The target, a protease complex subunit PrcB family protein from Eubacteriales: MFNRNKTSFHRIQVYIFLLSAALSSTFLFSGCSKQDDYPKTRDIDYTVVTGSEIPQELRKMIRERKENAFELSFSCEGELYIVKGYGKQLSPDFSITVNELYLSDNYIVFDTELYGPKQKSTSKAKSYPYIVVKTEYINKSIVFK

The starting design, a 78-residue minibinder: MKKIYFDMSNAKPVAREIIRAGIKNDEDYIFKVKYKGKFINAKLKEVKKSDDEYVVALEMEDGKKIFIFITQEEVDEQ

Backbone model:
Amino acid sequence: MFNRNKTSFHRIQVYIFLLSAALSSTFLFSGCSKQDDYPKTRDIDYTVVTGSEIPQELRKMIRERKENAFELSFSCEGELYIVKGYGKQLSPDFSITVNELYLSDNYIVFDTELYGPKQKSTSKAKSYPYIVVKTEYINKSIVFK
Amino acid sequence: MKKIYFDMSNAKPVAREIIRAGIKNDEDYIFKVKYKGKFINAKLKEVKKSDDEYVVALEMEDGKKIFIFITQEEVDEQ
Repeated sequence: MFNRNKTSFHRIQVYIFLLSAALSSTFLFSGCSKQDDYPKTRDIDYTVVTGSEIPQELRKMIRERKENAFELSFSCEGELYIVKGYGKQLSPDFSITVNELYLSDNYIVFDTELYGPKQKSTSKAKSYPYIVVKTEYINKSIVFK
Repeated sequence: MKKIYFDMSNAKPVAREIIRAGIKNDEDYIFKVKYKGKFINAKLKEVKKSDDEYVVALEMEDGKKIFIFITQEEVDEQ
């Protein structure tokens, strides 16, 4: 005698499981809208540093990561270094803007953009655009925009 | 007063000219930067050399700063 109730039980379990997954998806969608709410308290004074102005340990960390987009902070002798790297680019003709560097209540906000050729060149020249800014030490987490 | 035009997507030629000409005073020049489809005025703020690398910094009217990185070798190219 085959167990007909066992087959019906599996169908009910599948329906219950699918309903749970649908509810989980609904919760995820209800939180989808966000606003960038980092009110500026003040601008942060900074300098851009390159080459030997960058501490040797930080230069090593940059070399290890530069193939891909990356973000770092590094503290040394009362200075804070903030790094934005854009990874490998198939052109040497890129520049970087700093749109904002400011203090919010609980965060440093660092907003940068990469600019360069929109169309790919037949050139095989590559670059690894990154920017290092130096500022006074500030013990806050950094939001990279 | 002189006007210099450049596109954000091709900024190294203007950086080379700034360095070769020794331009350090932004009072004699207005830079017209093509930025997101529009020309915006910018002033030269700094030309800094560290080792064999230059950083040319300009500031747009809205306060954004442009940093163009160029090597001495690239400055010396034909």

The site centres on a target strand, where Ile96 and Val98 form backbone hydrogen bonds with the binder's fifth strand. Together with the target's Tyr46, Val48 and Ile131, they make a hydrophobic patch. On one flank is the target's polar loop from Thr50 to Glu53, and on the other are its Pro92, Asp93, Glu113, Tyr115 and Gly116. All structures and outcomes here are computed, not measured in a laboratory. Each step edits the running best, initially the starting design.

The first step makes the binder edits Lys36Asn, Val47Ile, Asp51Gly and Val56Ile. In the binder's loops, Lys36 forms a salt bridge with target Glu113 and Asp51 hydrogen-bonds to the backbone of target Ser52; the two strand valines make no lasting contact. Does the variant at least match the running best? No, it is predicted to fall far short. Asn36 only grazes target Tyr115, and the other new residues make no stable contact. Losing two polar links may be responsible, though the edits cannot be separated.

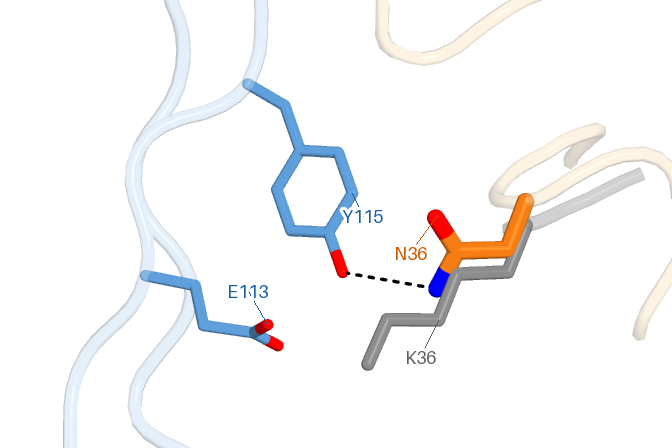
Lys36Asn beside target Glu113 and Tyr115, with the old side chain gray, the new one orange and target residues blue. Here and below, any dashes link polar atoms that lie close in one sampled model; the text goes by what most predictions agree on, which may be fewer bonds.

Next come Ala11Asn, where the first helix brushes target Ser95, and Lys65Trp, where the fifth strand pairs with target Val98. Does predicted binding get better or worse? Worse, most likely. Asn11 gains a hydrogen bond to Ser95 and Trp65 keeps the backbone pairing, so the contacts do not explain the decline.

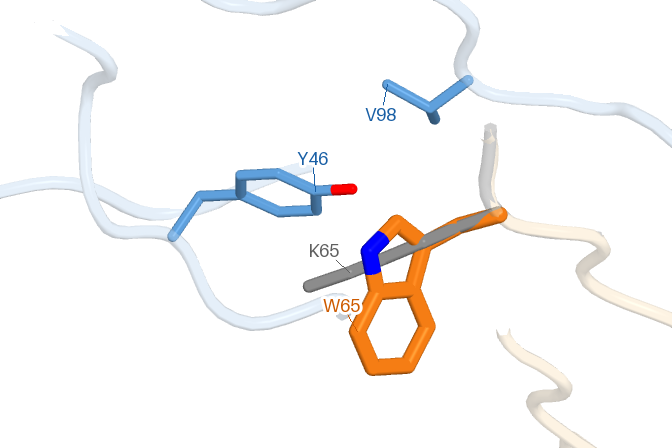
Lys65Trp beside target Tyr46 and Val98.

Now take Ala11Ser, Lys12Gln, Asp51Leu and Glu53Ser. Binder Ala11 and fourth-strand Glu53 lightly touch target Ser95 and Thr50, while Lys12 and Asp51 bond to the backbones of target Pro92 and Ser52. Is weaker binding predicted? Yes, much weaker binding is expected. Gln12 keeps its bond and meets target Asp93, but Leu51 and Ser53 disengage, and binder Phe67 and Phe69 lose target Tyr46 and Val48, respectively. Releasing the polar loop may unsettle the neighbouring patch.

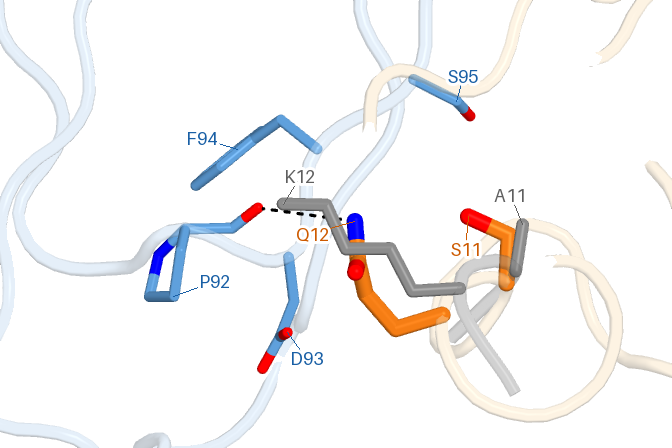
Lys12Gln and Ala11Ser beside target Pro92, Asp93, Phe94 and Ser95.

Lys12Phe, Lys36Tyr and Asp51Gly replace the polar partners of target Pro92, Glu113 and Ser52, while Phe67Leu removes a fifth-strand ring lying against target Tyr46, Val48, Val98 and Ile131. Can this combination hold its own? No, it is predicted to do far worse. The binder has no reliable placement, so new contacts cannot be read; perhaps too many anchors change at once.

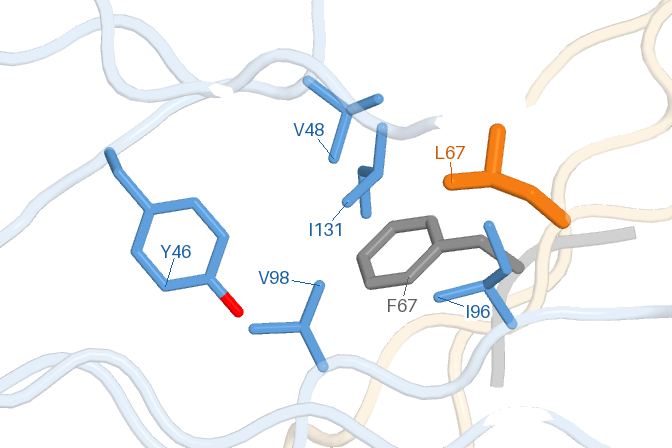
Phe67Leu beside target Tyr46, Val48, Ile96, Val98 and Ile131.

Ala11Ser now comes alone, at the helix position that skims target Ser95. Which way does modelled binding move? It most likely improves, and this variant becomes the running best. Ser11 still only skims Ser95. A small hydroxyl may suit this polar edge, but no new bond at this position explains the gain.

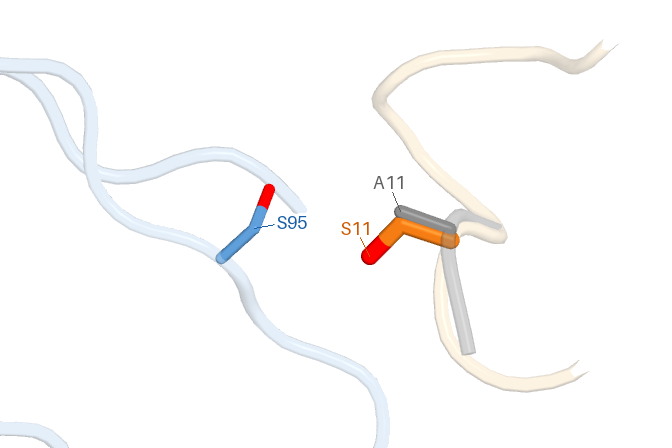
Ala11Ser beside target Ser95.

Consider Lys48Phe with Phe69Leu. On the binder's third strand, Lys48 bonds to the backbone of target Val48 and forms a salt bridge with target Glu53; on its fifth, Phe69 covers target Val48, Thr50, Ile96 and Ile131. Is binding expected to weaken? Yes, the predicted loss is large. Phe48 rests on Val48 without either polar link, Leu69 merely grazes target Tyr130, and binder Phe67 loses target Tyr46. Both lost charge pairing and thinner packing could contribute.

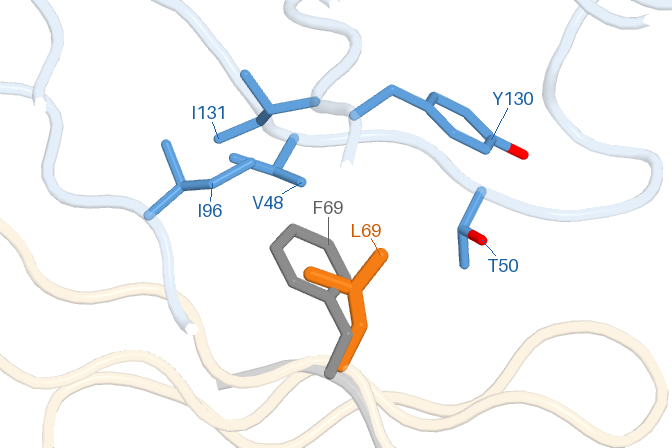
Phe69Leu beside target Val48, Thr50, Ile96, Tyr130 and Ile131.

Ser9Thr alters a loop residue brushing target Asp93, Gly116 and Pro117, and Phe67Asp replaces the ring on the hydrophobic patch. Is the pair at least as good as the running best? No, it is computed to be far poorer, with no dependable bound arrangement. The cost of burying a carboxylate among nonpolar side chains is a plausible cause, although that edit is not isolated.

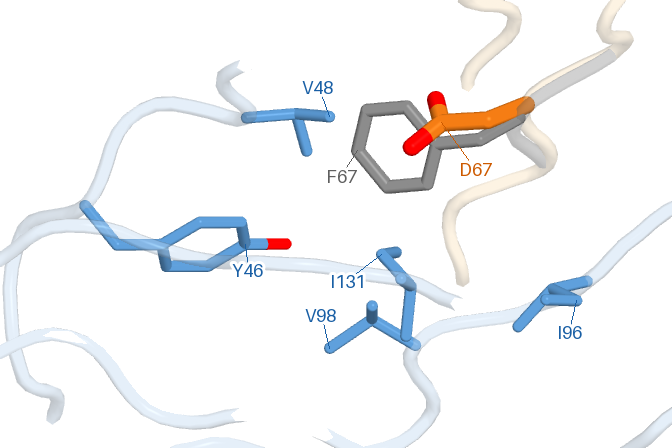
Phe67Asp, laid onto the earlier design's pose, beside target Tyr46, Val48, Ile96, Val98 and Ile131.

Asp51His changes just the loop residue that hydrogen-bonds to both backbone and side chain of target Ser52. Is predicted binding better or worse? Probably worse. His51 hardly reaches Ser52, and binder Ser50 and Phe69 lose their bond and packing, respectively, with target Thr50. This single edit suggests that the short carboxylate holds the two loops together in a way the bulkier ring cannot.

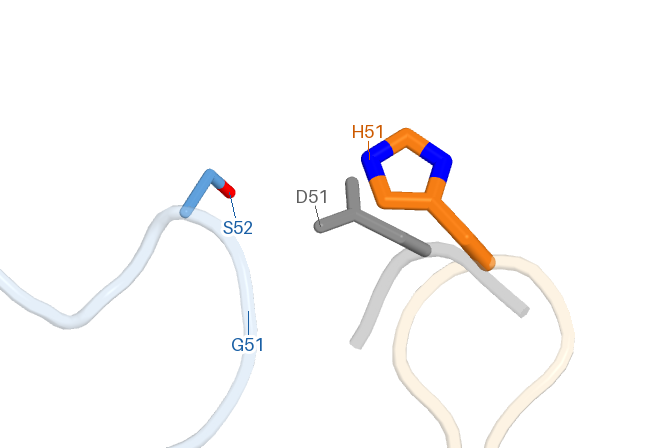
Asp51His beside target Gly51 and Ser52.

Lys12Leu and Ser50Ala replace side chains that bond to the backbones of target Pro92 and Thr50; Ser50, on the third strand, also touches target Glu53. Is this variant expected to bind less well than the running best? No, better binding is predicted, and both edits carry forward. Leu12 lies against target Pro92 and Asp93, and Ala50 against target Thr50 and Glu53. The binder's own Glu53 gains bonds to target Thr50 and Gly51. A closer fit may outweigh the lost bonds, though neither edit can claim the credit alone.

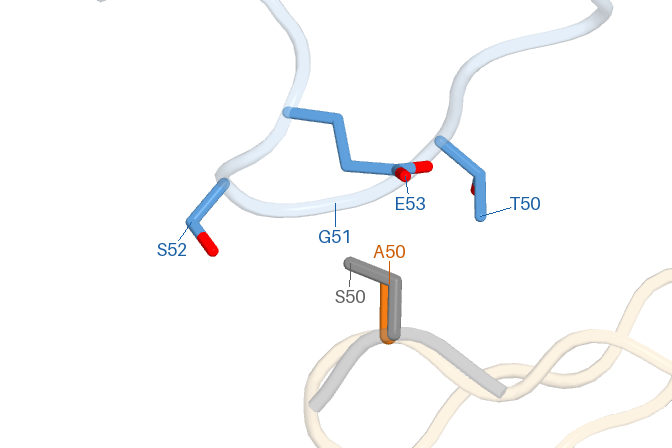
Ser50Ala beside target Thr50, Gly51, Ser52 and Glu53.

Met8Leu changes a loop residue resting on target Tyr115, and Leu12Lys restores lysine beside target Pro92 and Asp93. Does this measure up to the running best? Yes, it is predicted to match it, without replacing it. Leu8 keeps Tyr115 and adds a backbone bond to target Ser95, and Lys12 bonds to Pro92 again, while binder Tyr35 loses its bond to target Glu113. These changes may cancel.

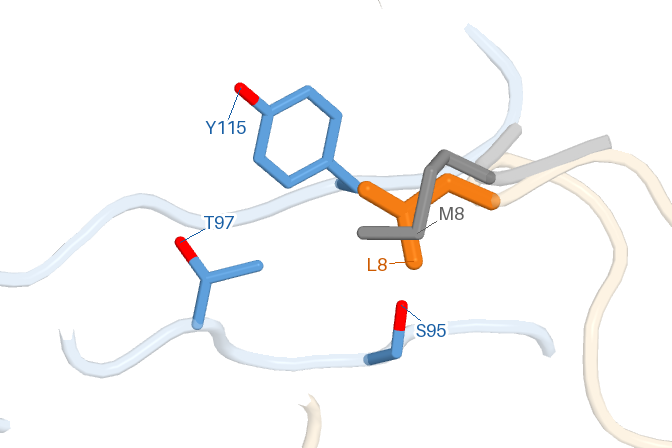
Met8Leu beside target Ser95, Thr97 and Tyr115.

The next step combines Ser9Asn, Glu46Gln, Lys65Val and Glu74Met. Binder Ser9 touches target Gly116, third-strand Glu46 has no regular partner, Lys65 pairs with target Val98, and second-helix Glu74 grazes target Pro92. Does computed binding rise or fall? It most likely rises, and all four edits join the running best. Asn9 adds a hydrogen bond to the Gly116 backbone, Val65 keeps the strand pairing, and binder Met8 and Lys64 reach target Thr97, although links to target Glu113 and Gly51 disappear. The new bond and valine's preference for strands may both help.

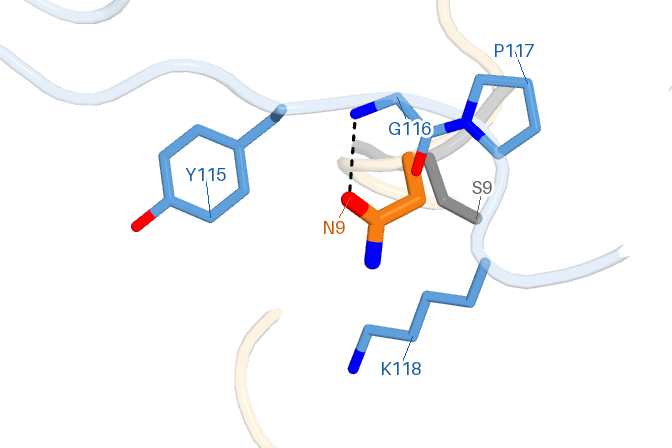
Ser9Asn beside target Tyr115, Gly116, Pro117 and Lys118.

Phe67Ala trims the ring on the hydrophobic patch to a methyl group, while Met74Glu reverts a residue just touching target Pro92. Would the variant be expected to bind less well? Yes, weaker binding is predicted. Ala67 keeps its backbone bond to target Ile96 but none of the packing, and Glu74 has no lasting contact. Binder Gln46 now reaches target Val48, which apparently does not compensate.

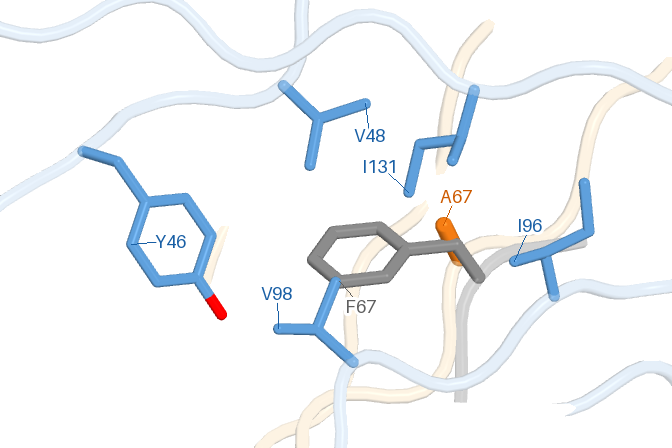
Phe67Ala beside target Tyr46, Val48, Ile96, Val98 and Ile131.

The same Phe67Ala edit over the patch now accompanies Lys3Ile, at a first-strand position without a stable target contact. Does this pairing reach the level of the running best? No, it falls far below in the prediction. Ala67 again keeps only its backbone bond, Ile3 finds no partner, and binder Asp51 loses a bond to target Ser52. The missing ring is the likely shared problem, but Ile3's contacts do not explain the larger drop.

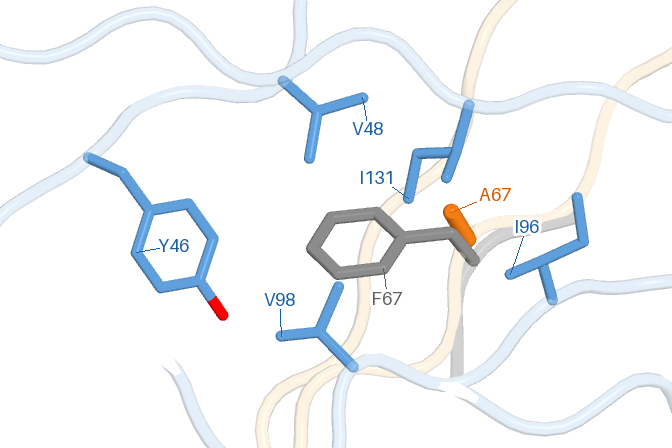
Phe67Ala with target Tyr46, Val48, Ile96, Val98 and Ile131.

Asn10Lys puts a charge on a loop position with no consistent target contact. Does modelled binding get better or worse? Most likely neither, so the running best stays. Lys10 brushes target Asp93, and the backbones of binder Ser11 and Leu12 bond to that residue. Such edge contacts may gain little over bonds to water.

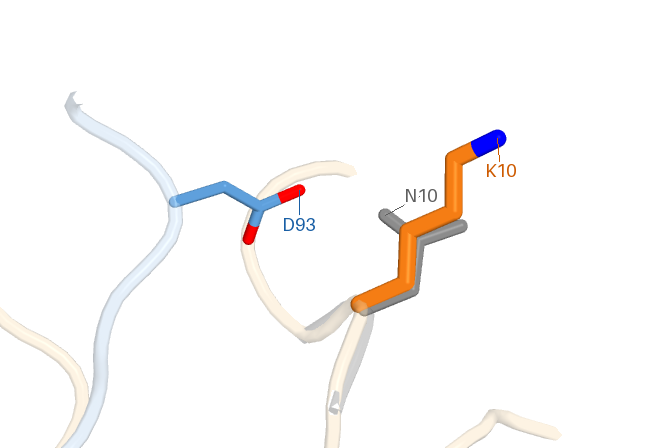
Asn10Lys beside target Asp93.

Now come Met8Gln, Asn9Gln, Ser11Gln and Tyr35Met. Binder Met8 rests on target Thr97 and Tyr115, Asn9 bonds to target Gly116, Ser11 skims target Ser95, and second-strand Tyr35 both touches and bonds to Tyr115. Would one expect a loss? No, comparable binding is expected, and the edits are not kept. Gln8 bonds to Tyr115 and Gly116, and Gln11 to target Asp93, Ser95 and Tyr115, while Gln9 and Met35 lose their predecessors' bonds. This flank seems to accept alternative polar networks.

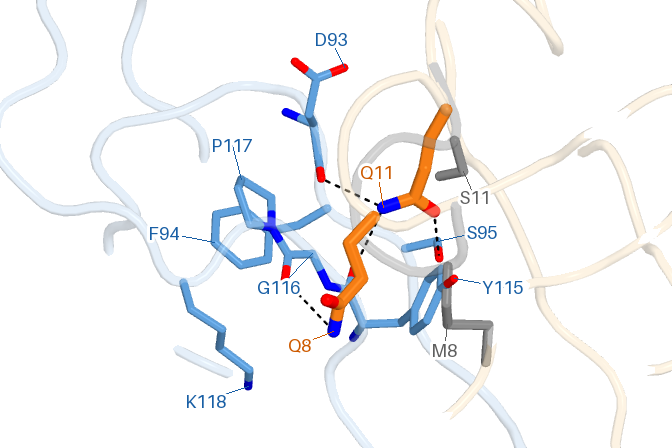
Met8Gln and Ser11Gln, with the old binder laid onto the new pose, beside target Asp93, Ser95, Tyr115 and Gly116.

Glu53Gln neutralizes the binder residue bonded to target Thr50, and Phe67Asn puts an amide in place of the ring on the patch. Is the variant at least the equal of the running best? No, it is predicted to fall short. Gln53 keeps its bond. Asn67 adds a bond to the backbone of target Ile96, but of the ring's packing partners retains only target Ile131. An extra hydrogen bond seems a poor exchange for broad nonpolar contact.

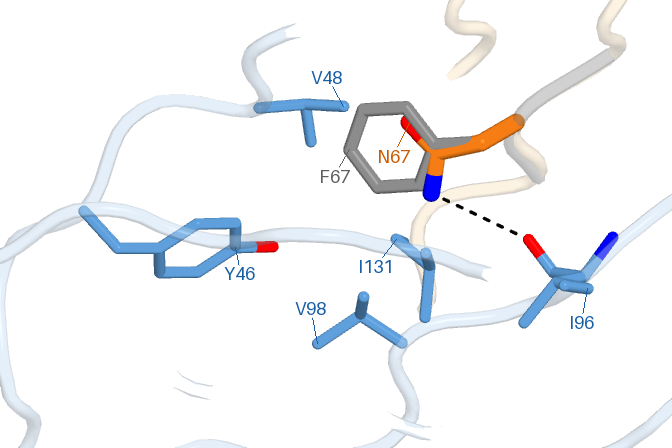
Phe67Asn beside target Tyr46, Val48, Ile96, Val98 and Ile131.

Asn9His changes the partner of target Gly116, and Phe67Met gives the patch a flexible hydrophobic chain instead of a ring. Does predicted binding improve or decline? It most likely declines sharply. His9 keeps the Gly116 bond and touches target Tyr115 and Lys118. Met67 reaches target Val48 and Ile131 but misses Tyr46 and Val98, and binder Asp51 loses its bond to the target's Ser52 backbone. Shape may matter as well as hydrophobicity, though His9 could share the blame.

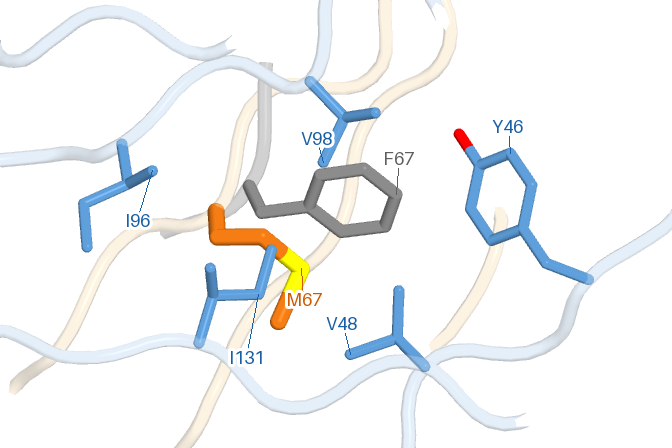
Phe67Met beside target Tyr46, Val48, Ile96, Val98 and Ile131.

Met8Asn shortens the residue lying on target Thr97 and Tyr115, and Phe67Tyr adds a hydroxyl to the ring on the patch. Would one anticipate a drop in predicted binding? No, similar binding is expected, and the running best stands. Tyr67 preserves the ring's packing and hydrogen-bonds to target Tyr46, Asn8 keeps only Tyr115, and binder Lys36 regains its salt bridge with target Glu113. Retaining the aromatic ring probably preserves the fit.

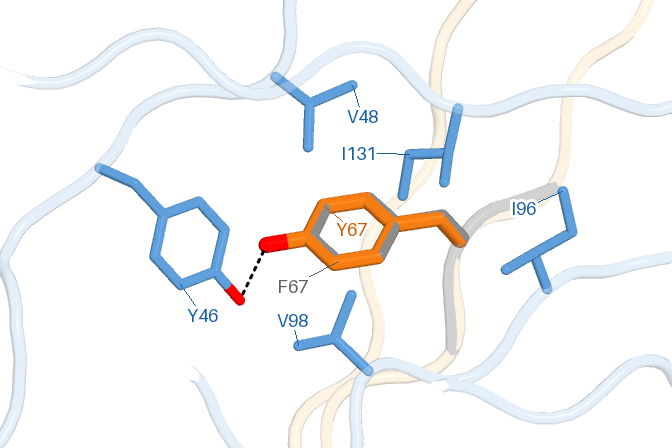
Phe67Tyr beside target Tyr46, Val48, Ile96, Val98 and Ile131.

The overall best comes from the eleventh step and is predicted to bind far better than the start. It carries Ser9Asn, Ala11Ser, Lys12Leu, Glu46Gln, Ser50Ala, Lys65Val and Glu74Met: MKKIYFDMNNSLPVAREIIRAGIKNDEDYIFKVKYKGKFINAKLKQVKKADDEYVVALEMEDGKVIFIFITQEMVDEQ

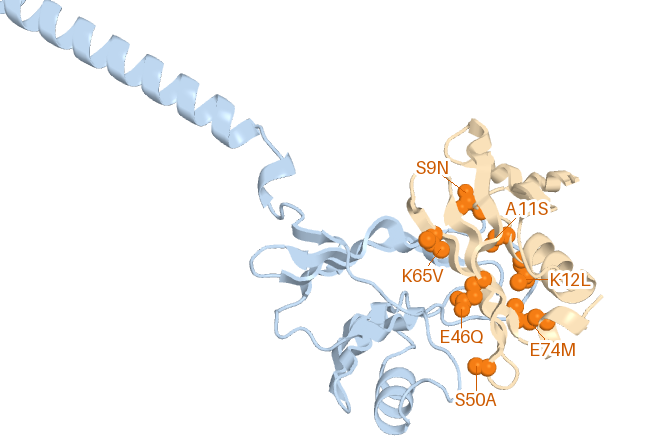
The whole final complex, with the target pale blue, the binder pale orange and side chains that differ from the start as orange spheres.

The predictions favor a binder that pairs its backbone at positions 65 and 67 with target Val98 and Ile96 and covers the hydrophobic patch with aromatic rings: phenylalanine or tyrosine at 67 and, on thinner evidence, phenylalanine at 69. Against the target's polar loop they favor binder Asp51, supported by Lys48, a small residue such as alanine at 50 and a hydrogen-bonding side chain at 53.

The opposite flank appears more forgiving. Serine at binder position 11 helps on its own, Asn9 and Leu12 belong to favorable combinations, and positions 8 and 35 accept different side chains that keep contact with target Tyr115. The salt bridge to target Glu113 seems dispensable. The predictions argue against replacing binder Asp51, giving up Lys48 and Phe69 together, or putting a non-aromatic side chain at 67, even one that is hydrophobic or adds a hydrogen bond.